# Exploring replacements in a minibinder against an archaeal UPF0033 protein

The target is a UPF0033 domain-containing protein from Archaea.

Target sequence: MANLRLDLTGQLCPIPVHESRRAMEHSGDHDTIEVLSDDPESLHDIPALCVRKGYACKVIRGDDQVFTFIISKYKTDSKSQRDIGTIP

Starting binder sequence: NLEFFRNLSARERRRFFEILADAFPDDAVRYVRERLRRMSAEEVAREARRRFGARFERALIRSSEYIMANR

Here is the predicted structure of the unmutated complex.
């Protein structure tokens, strides 16, 4: 679930990617950020930021040229992955 | 506008370049950083436009406006 939402529609490169990076830097490890942007440059810039930072990024293309980016700090291969010890 | 640059703190100048680096390759950002040390901001904007296009010049302007709006 997204617990922070940034509406950056109307903003043009380089502002959407910059604001996304700032928001993620100020978020906790379990936070999810939803970013809205209507700048086509964000389709490249925000996923590239997420690759550089190791963030998960899902892109949802909405109507009227508005894109939604769901960004989180998940680590997919971490020691915190749950193995349920079952055998005494 | 680029006249803002003379009035920025060192922290604000670093943030200005961080904003550019979030969207533009290192060679473009380095070009502006080096030129601003030796040339007026107005001259740098014109040269950045010629070398990297009007889109990059507008990004310089938008980044400056963003910094000023968030002081």
């Amino acid at each position: 679930m997204a617990n922070l939402r940034l509406d950056l529609t109307g903003q043009l490169c380089p502002i959407p990617v910059h604001e996304s990076r700032r928001a993620m830097e100020h978020s906790g490890d379990h936070d999810t950020i939803e970013v809205l942007s209507d700048d086509p440059e964000s389709l490249h810039d925000i996923p590239a930021l997420c690759v550089r930072k190791g963030y998960a990024c899902k892109v949802i293309r909405g109507d009227d040229q508005v894109f939604t980016f769901i960004i989180s700090k998940y680590k997919t291969d971490s020691k915190s992955q749950r193995d349920i010890g079952t055998i005494p | 506008n680029l006249e803002f640059f003379r009035n920025l703190s060192a922290r604000e100048r670093r943030r200005f370049f961080e904003i550019l680096a979030d969207a533009f390759p290192d060679d473009a950002v380095r070009y502006v950083r080096e030129r601003l040390r030796r040339m007026s901001a107005e001259e740098v904007a014109r040269e950045a436009r010629r070398r990297f296009g009007a889109r990059f010049e507008r990004a310089l302007i938008r980044s400056s406006e963003y910094i000023m709006a968030n002081r």

All structures and outcomes here are computed predictions, not laboratory measurements.

## Glu18Arg + Ala23Leu + Arg55Leu

On the binder's second helix, Glu18 forms a salt bridge with target Arg21, and Ala23 rests against target Pro14. On its fifth helix, Arg55 pairs with target Glu41. Can these replacements be regarded as beneficial?

Result: No, they are predicted to be detrimental.

Leu23 reaches the target's Cys13, Val17, Asp45 and Arg52, but binder Phe24 and Ala59 lose their packing. Arg18 only grazes target Arg21, and Leu55 finds no lasting partner. Giving up the charge pairs probably costs more than the leucine adds.

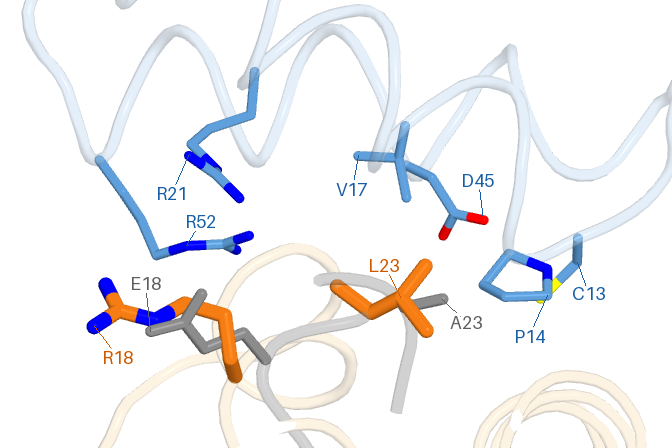
Ala23Leu and Glu18Arg near target Cys13, Pro14, Val17 and Arg21, with old side chains gray, new ones orange and target residues blue. The close-ups each come from a single predicted structure, whose polar contacts are dashed; the text counts only contacts that most of the models share.

## Glu18Lys + Ala23Ile + Tyr66Met

Back on the starting design, Glu18 and Ala23 change along with Tyr66, a fifth-helix residue that lies against target Ile15 and His18 and hydrogen bonds to target Glu19. Which direction does binding move?

Result: Sharply downward, in the prediction.

The mutant cannot be placed reliably on the target, so its contacts are unknown. Methionine lacks tyrosine's hydroxyl and lysine may repel target Arg21, so either could contribute.

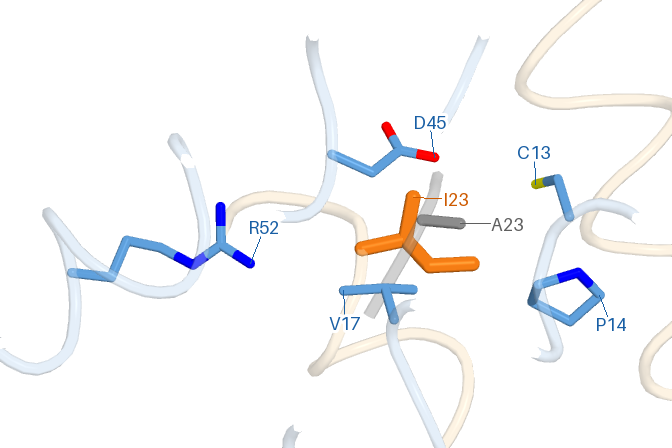
Ala23Ile with target Cys13, Pro14, Val17, Asp45 and Arg52.

## Ala23Tyr + Tyr66Asn

The binder's small Ala23, beside target Pro14, gains a ring, while Tyr66 gives up the ring that meets target Ile15 and His18. Would this compromise the binder's hold?

Result: Yes, the predicted hold is far weaker.

No trustworthy bound arrangement emerges. Tyrosine may crowd position 23, and asparagine is probably too short to do the work of Tyr66.

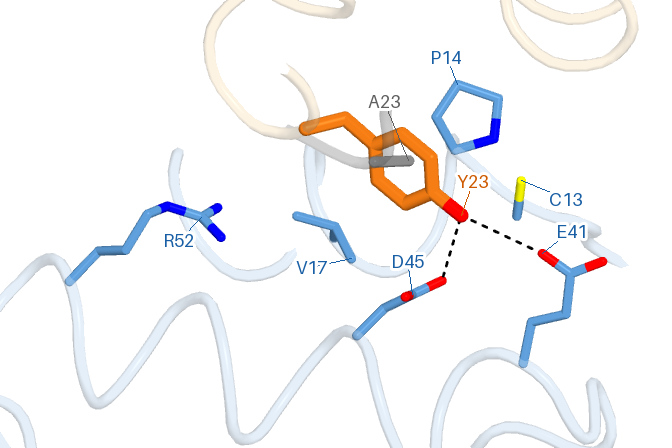
Ala23Tyr amid target Cys13, Pro14, Val17, Glu41 and Asp45.

## Arg15Gln + Asp22Glu + Tyr66Ala

On the binder's second helix, Arg15 and Asp22 both hydrogen bond to target His18, and Asp22 also forms a salt bridge with target Arg21. Tyr66, the partner of target Glu19, shrinks to alanine. What happens to binding?

Result: It is predicted to fall steeply.

The complex is too uncertain to interpret. Losing the tyrosine is a plausible cause, though the other replacements could disturb the bonds to target His18.

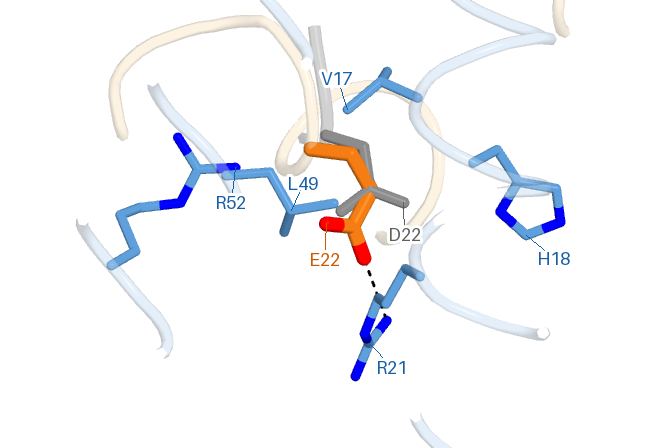
Asp22Glu with target Val17, His18, Arg21 and Arg52.

## Ile19Arg + Tyr66Thr

Binder Ile19, on the second helix, covers target Pro14 and His18, and Tyr66 covers the neighboring target Ile15. Which way does binding change, if at all?

Result: Downward, with a large loss of predicted binding.

The binder's position is unresolved. Arginine may bury a charge where a hydrophobic side chain sat, and threonine offers much less surface than tyrosine.

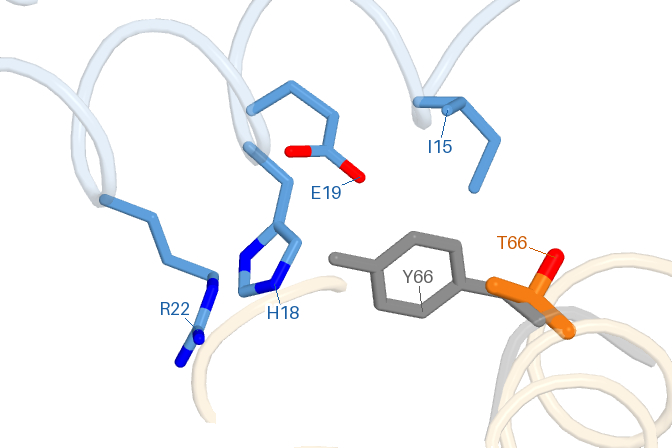
Tyr66Thr, overlaid on the earlier design's pose, with target Ile15, His18, Glu19 and Arg22.

## Glu18Val + Asp22Lys + Arg62Pro

Binder Glu18 and Asp22 both pair with target Arg21. Arg62, on the fifth helix, touches target Leu12 and hydrogen bonds to the backbone of target Cys13. Can this combination be considered helpful?

Result: No, it is predicted to be highly detrimental.

Without a dependable structure, chemistry offers only suspects: lysine brings a positive charge toward target Arg21, and proline tends to break helices. The starting binder remains the best design so far.

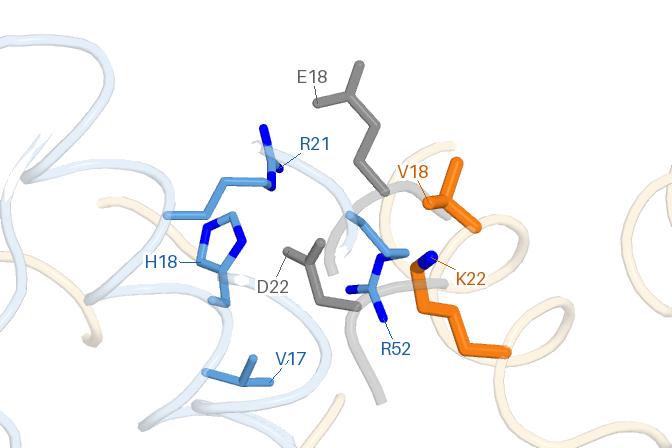
Asp22Lys and Glu18Val, overlaid on the earlier design's pose, with target Val17, His18 and Arg21.

## Ala21Trp + Arg62Asn

Binder Ala21 sits on the second helix without a consistent target contact, while Arg62 meets the target loop at Leu12 and Cys13. In which direction does binding move?

Result: Upward, according to the prediction. This mutant becomes the best design so far, and both replacements carry forward.

Asn62 preserves the loop contacts, and Trp21 has no regular partner on the target. Binder Arg15 gains a salt bridge with target Glu19, while Asp22 loses its packing against target Val17, and Tyr66 against target His18. The shorter asparagine may hold the loop with less loss of flexibility, or tryptophan may act through the binder's fold. Their effects cannot be separated.

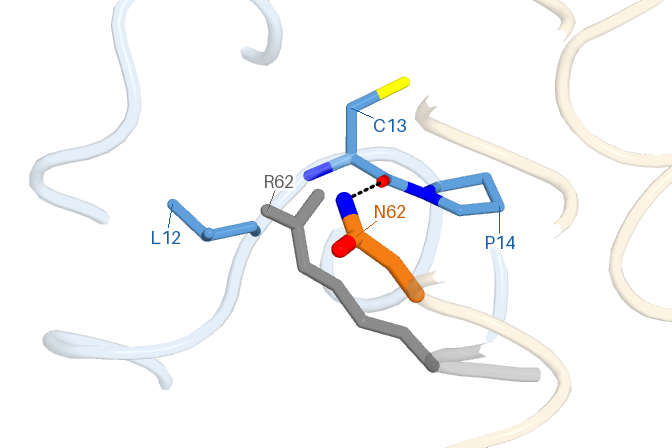
Arg62Asn beside target Leu12, Cys13 and Pro14.

## Glu18Leu + Asp22Glu + Phe24Tyr

In the updated binder, Glu18 only brushes target His18 and Arg21, whereas Asp22 bonds to both. Phe24, in a binder loop, leans on target Cys13. Would these replacements loosen the hold?

Result: Yes, the modelled hold suffers badly.

The mutant has no convincing placement. Glutamate keeps the charge and tyrosine keeps the ring, so exact size may matter here, although Glu18Leu could share the blame.

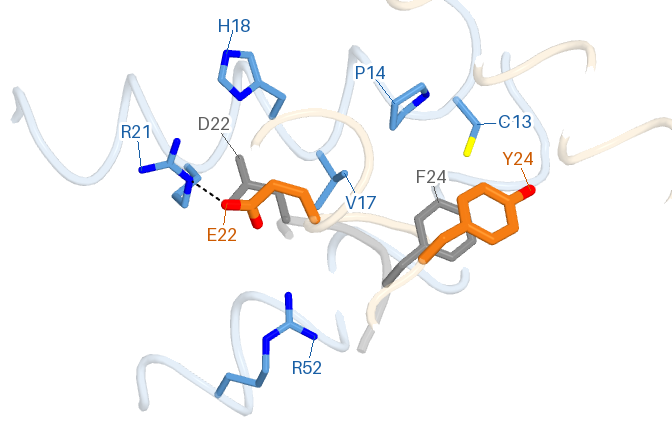
Asp22Glu and Phe24Tyr with target Cys13, Pro14, His18 and Arg21.

## Phe16Met + Ile19Met

Both binder positions lie on the second helix, where Phe16 has no lasting target contact and Ile19 touches target Pro14 and His18. What happens to binding?

Result: It is predicted to stay about the same, and neither replacement is kept.

Met19 adds target Ile15 to its contacts. Binder Ser63 settles against target Pro14, and Tyr66 against target Gln11 and Glu19. The extra contacts bring no clear gain, perhaps because losing Phe16 offsets them.

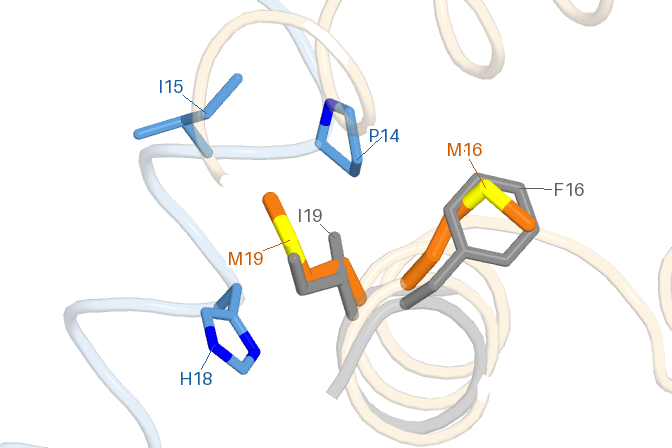
Ile19Met and Phe16Met with target Pro14, Ile15 and His18.

## Glu18His + Asp22Leu + Ala59Leu

This mutant removes the binder's acids near target His18 and Arg21 and enlarges Ala59, which meets target Pro14 from the fifth helix. What is the direction of any change?

Result: Downward, as predicted binding deteriorates greatly.

The bound geometry is uncertain. Leu22 cannot form aspartate's salt bridge, and Leu59 may be too bulky beside the target loop.

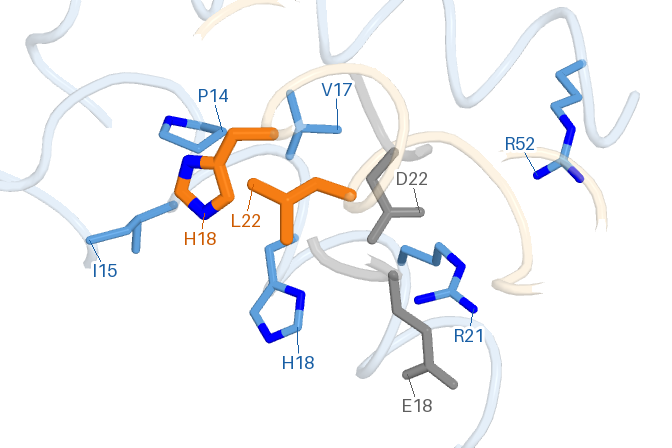
Asp22Leu and Glu18His with target Val17, His18, Arg21 and Arg52.

## Phe24Val + Arg55Lys

Binder Phe24 touches target Cys13, and Arg55 now forms salt bridges with target Glu41 and Asp45. Can smaller side chains here be regarded as beneficial?

Result: No, the computed effect is strongly detrimental.

Val24 loses touch with the target, while Lys55 keeps the salt bridges and reaches target Cys13. Binder Arg58 gains a bridge to target Glu41, but Arg15 loses its bridge to target Glu19. With the charge pairs at position 55 intact, the missing ring is a likely, though unproven, culprit.

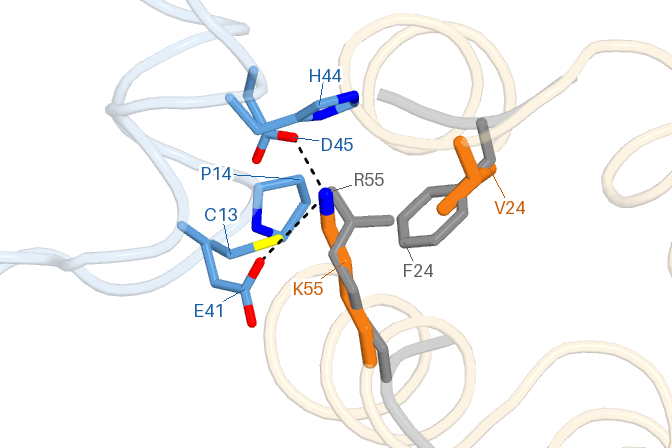
Arg55Lys and Phe24Val with target Cys13, Glu41 and Asp45.

## Glu18Lys + Ile19Val

Binder Glu18, at the fringe of target His18 and Arg21, reverses its charge, and Ile19, against target Pro14 and His18, loses a carbon. Which way does binding move?

Result: Downward, in the prediction.

Val19 retains the same partners, Lys18 skims target His18, and binder Tyr66 regains packing on that histidine. The contacts do not explain the decline, though repulsion from target Arg21 or looser packing might.

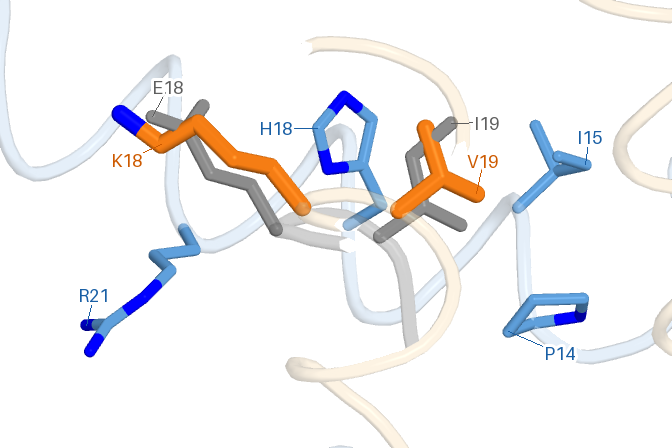
Ile19Val and Glu18Lys with target Pro14, Ile15, His18 and Arg21.

## Ile19Ser + Phe24Val

Together, binder Ile19 and Phe24 provide a hydrophobic surface for target Cys13, Pro14 and His18. Would replacing them compromise the hold?

Result: Yes, it is expected to weaken severely.

No reliable complex is found. Both side chains shrink and serine is polar, which probably leaves the target loop poorly covered.

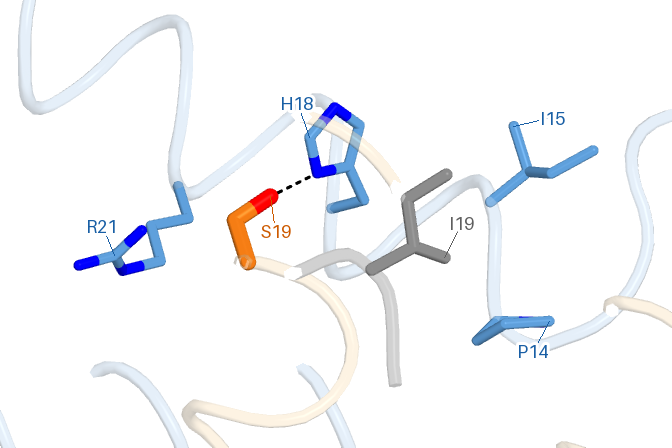
Ile19Ser with target Pro14, Ile15, His18 and Arg21.

## Phe24Leu + Ala59Gln + Asn62Glu

These binder residues surround the target loop: Phe24 touches its Cys13, Ala59 its Pro14, and Asn62 its Leu12 and the Cys13 backbone. What becomes of binding?

Result: It drops a long way in the prediction.

The placement is too doubtful to give contacts. Unlike arginine or asparagine, a charged glutamate side chain cannot donate a hydrogen bond, which may matter at position 62. The other replacements may also spoil the fit.

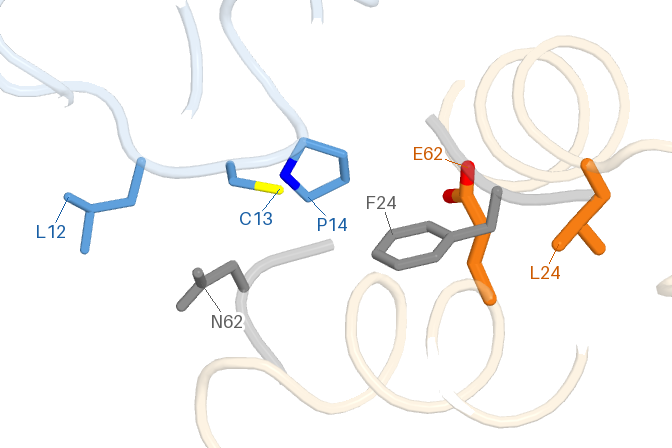
Asn62Glu and Phe24Leu, overlaid on the earlier design's pose, with target Leu12, Cys13 and Pro14.

## Leu8Phe + Ile19Met + Ser63Ala

Leu8 lies in a binder loop with no persistent target contact. Ile19 meets target Pro14 and His18, and Ser63, on the binder's fifth helix, just grazes that proline. In which direction, if any, does binding change?

Result: Upward, as predicted binding improves. This is now the best design so far, and all three replacements carry forward.

Met19 spans target Pro14, Ile15 and His18, Ala63 nestles against the proline, and Phe8 gains no stable target partner. Binder Ala59 shifts from target Pro14 to Cys13, while Asp22 and Tyr66 add packing against target Val17 and Glu19, respectively. Alanine favors helices and may suit the nonpolar proline ring better than serine does. Ile19Met brings no gain when paired with Phe16Met, so its share here is unclear.

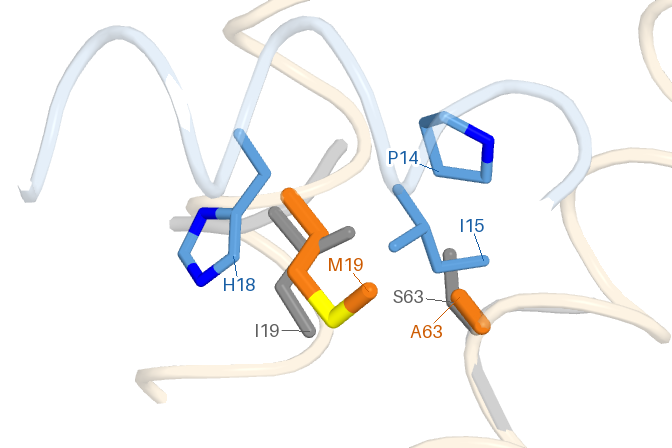
Ile19Met and Ser63Ala with target Pro14, Ile15 and His18.

## Asp22Leu + Ala63Val

Binder Asp22 hydrogen bonds to target His18 and pairs with target Arg21, while Ala63 touches target Pro14. Can these more hydrophobic replacements be considered beneficial?

Result: No, they are predicted to be detrimental.

Leu22 keeps the packing and a backbone hydrogen bond to target Arg52, but loses the polar side-chain bonds. Val63 still meets target Pro14, though Met19 no longer does, and binder Arg15 loses its bonds to target His18 and Glu19. Packing alone seems a poor substitute for this polar network, and valine may add crowding.

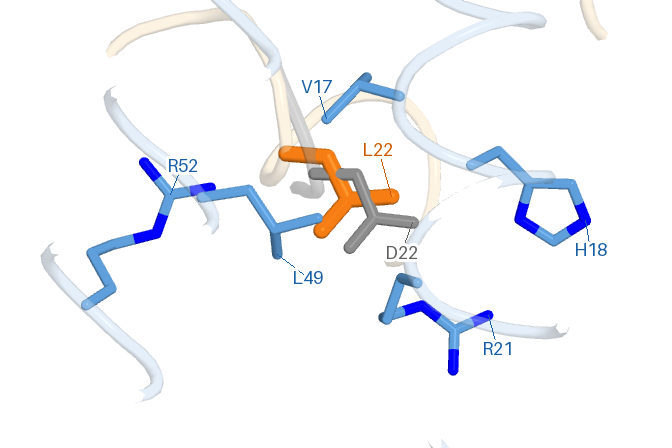
Asp22Leu with target Val17, His18, Arg21 and Arg52.

## Leu20Phe + Arg55Tyr + Asn62Ser

Binder Leu20, on the second helix, lightly brushes target Pro14. Arg55 pairs with target Glu41 and Asp45, and Asn62 bonds to the backbone of target Cys13. Which direction does binding move?

Result: Far downward in the prediction, so these replacements are dropped.

Phe20 presses against target Pro14, and Tyr55 against target Cys13 and Glu41, but the salt bridges at position 55 vanish. Ser62 only skims the loop, apparently too short for the backbone bond. These polar losses probably outweigh the new packing.

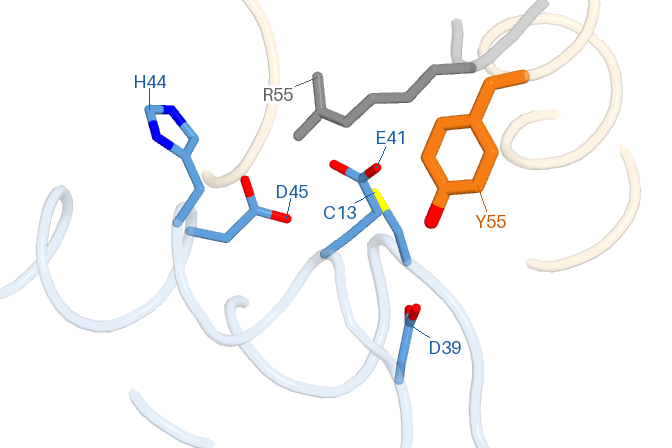
Arg55Tyr with target Cys13, Asp39, Glu41, His44 and Asp45.

## Leu8Phe + Ile19Met + Ala21Trp + Arg62Asn + Ser63Ala

The best design overall carries these replacements and is predicted to bind far better than the starting binder.

Final sequence: NLEFFRNFSARERRRFFEMLWDAFPDDAVRYVRERLRRMSAEEVAREARRRFGARFERALINASEYIMANR

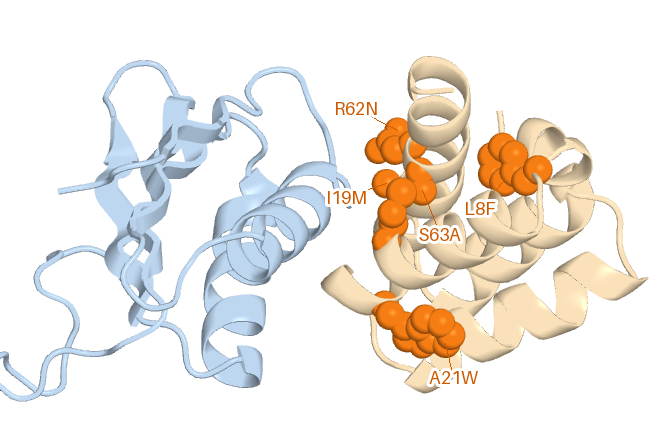
The whole final complex, with the target pale blue, the binder pale orange and the side chains that differ from the start as orange spheres.

## What this target wants from a binder

The predictions favor close hydrophobic cover over target Cys13, Pro14 and Ile15. The binder supplies it with Met19 (isoleucine also serves), aromatic Phe24 and Tyr66, and small alanines at 23, 59 and 63.

Around that patch, they favor matched polar partners: binder Asp22 for target His18 and Arg21, Arg15 and the Tyr66 hydroxyl for target Glu19, Arg55 for target Glu41 and Asp45, and Asn62 for the backbone of target Cys13. Binder Phe8 and Trp21 accompany the gains without a clear interface role.

The predictions disfavor replacing binder Asp22, Phe24 or Tyr66, enlarging the interface alanines, placing a positive charge at 18 or a polar residue at 19, removing the charge at 55, and losing the hydrogen bond donor at 62. Every mutant combines replacements, so these preferences are inferred from patterns across them.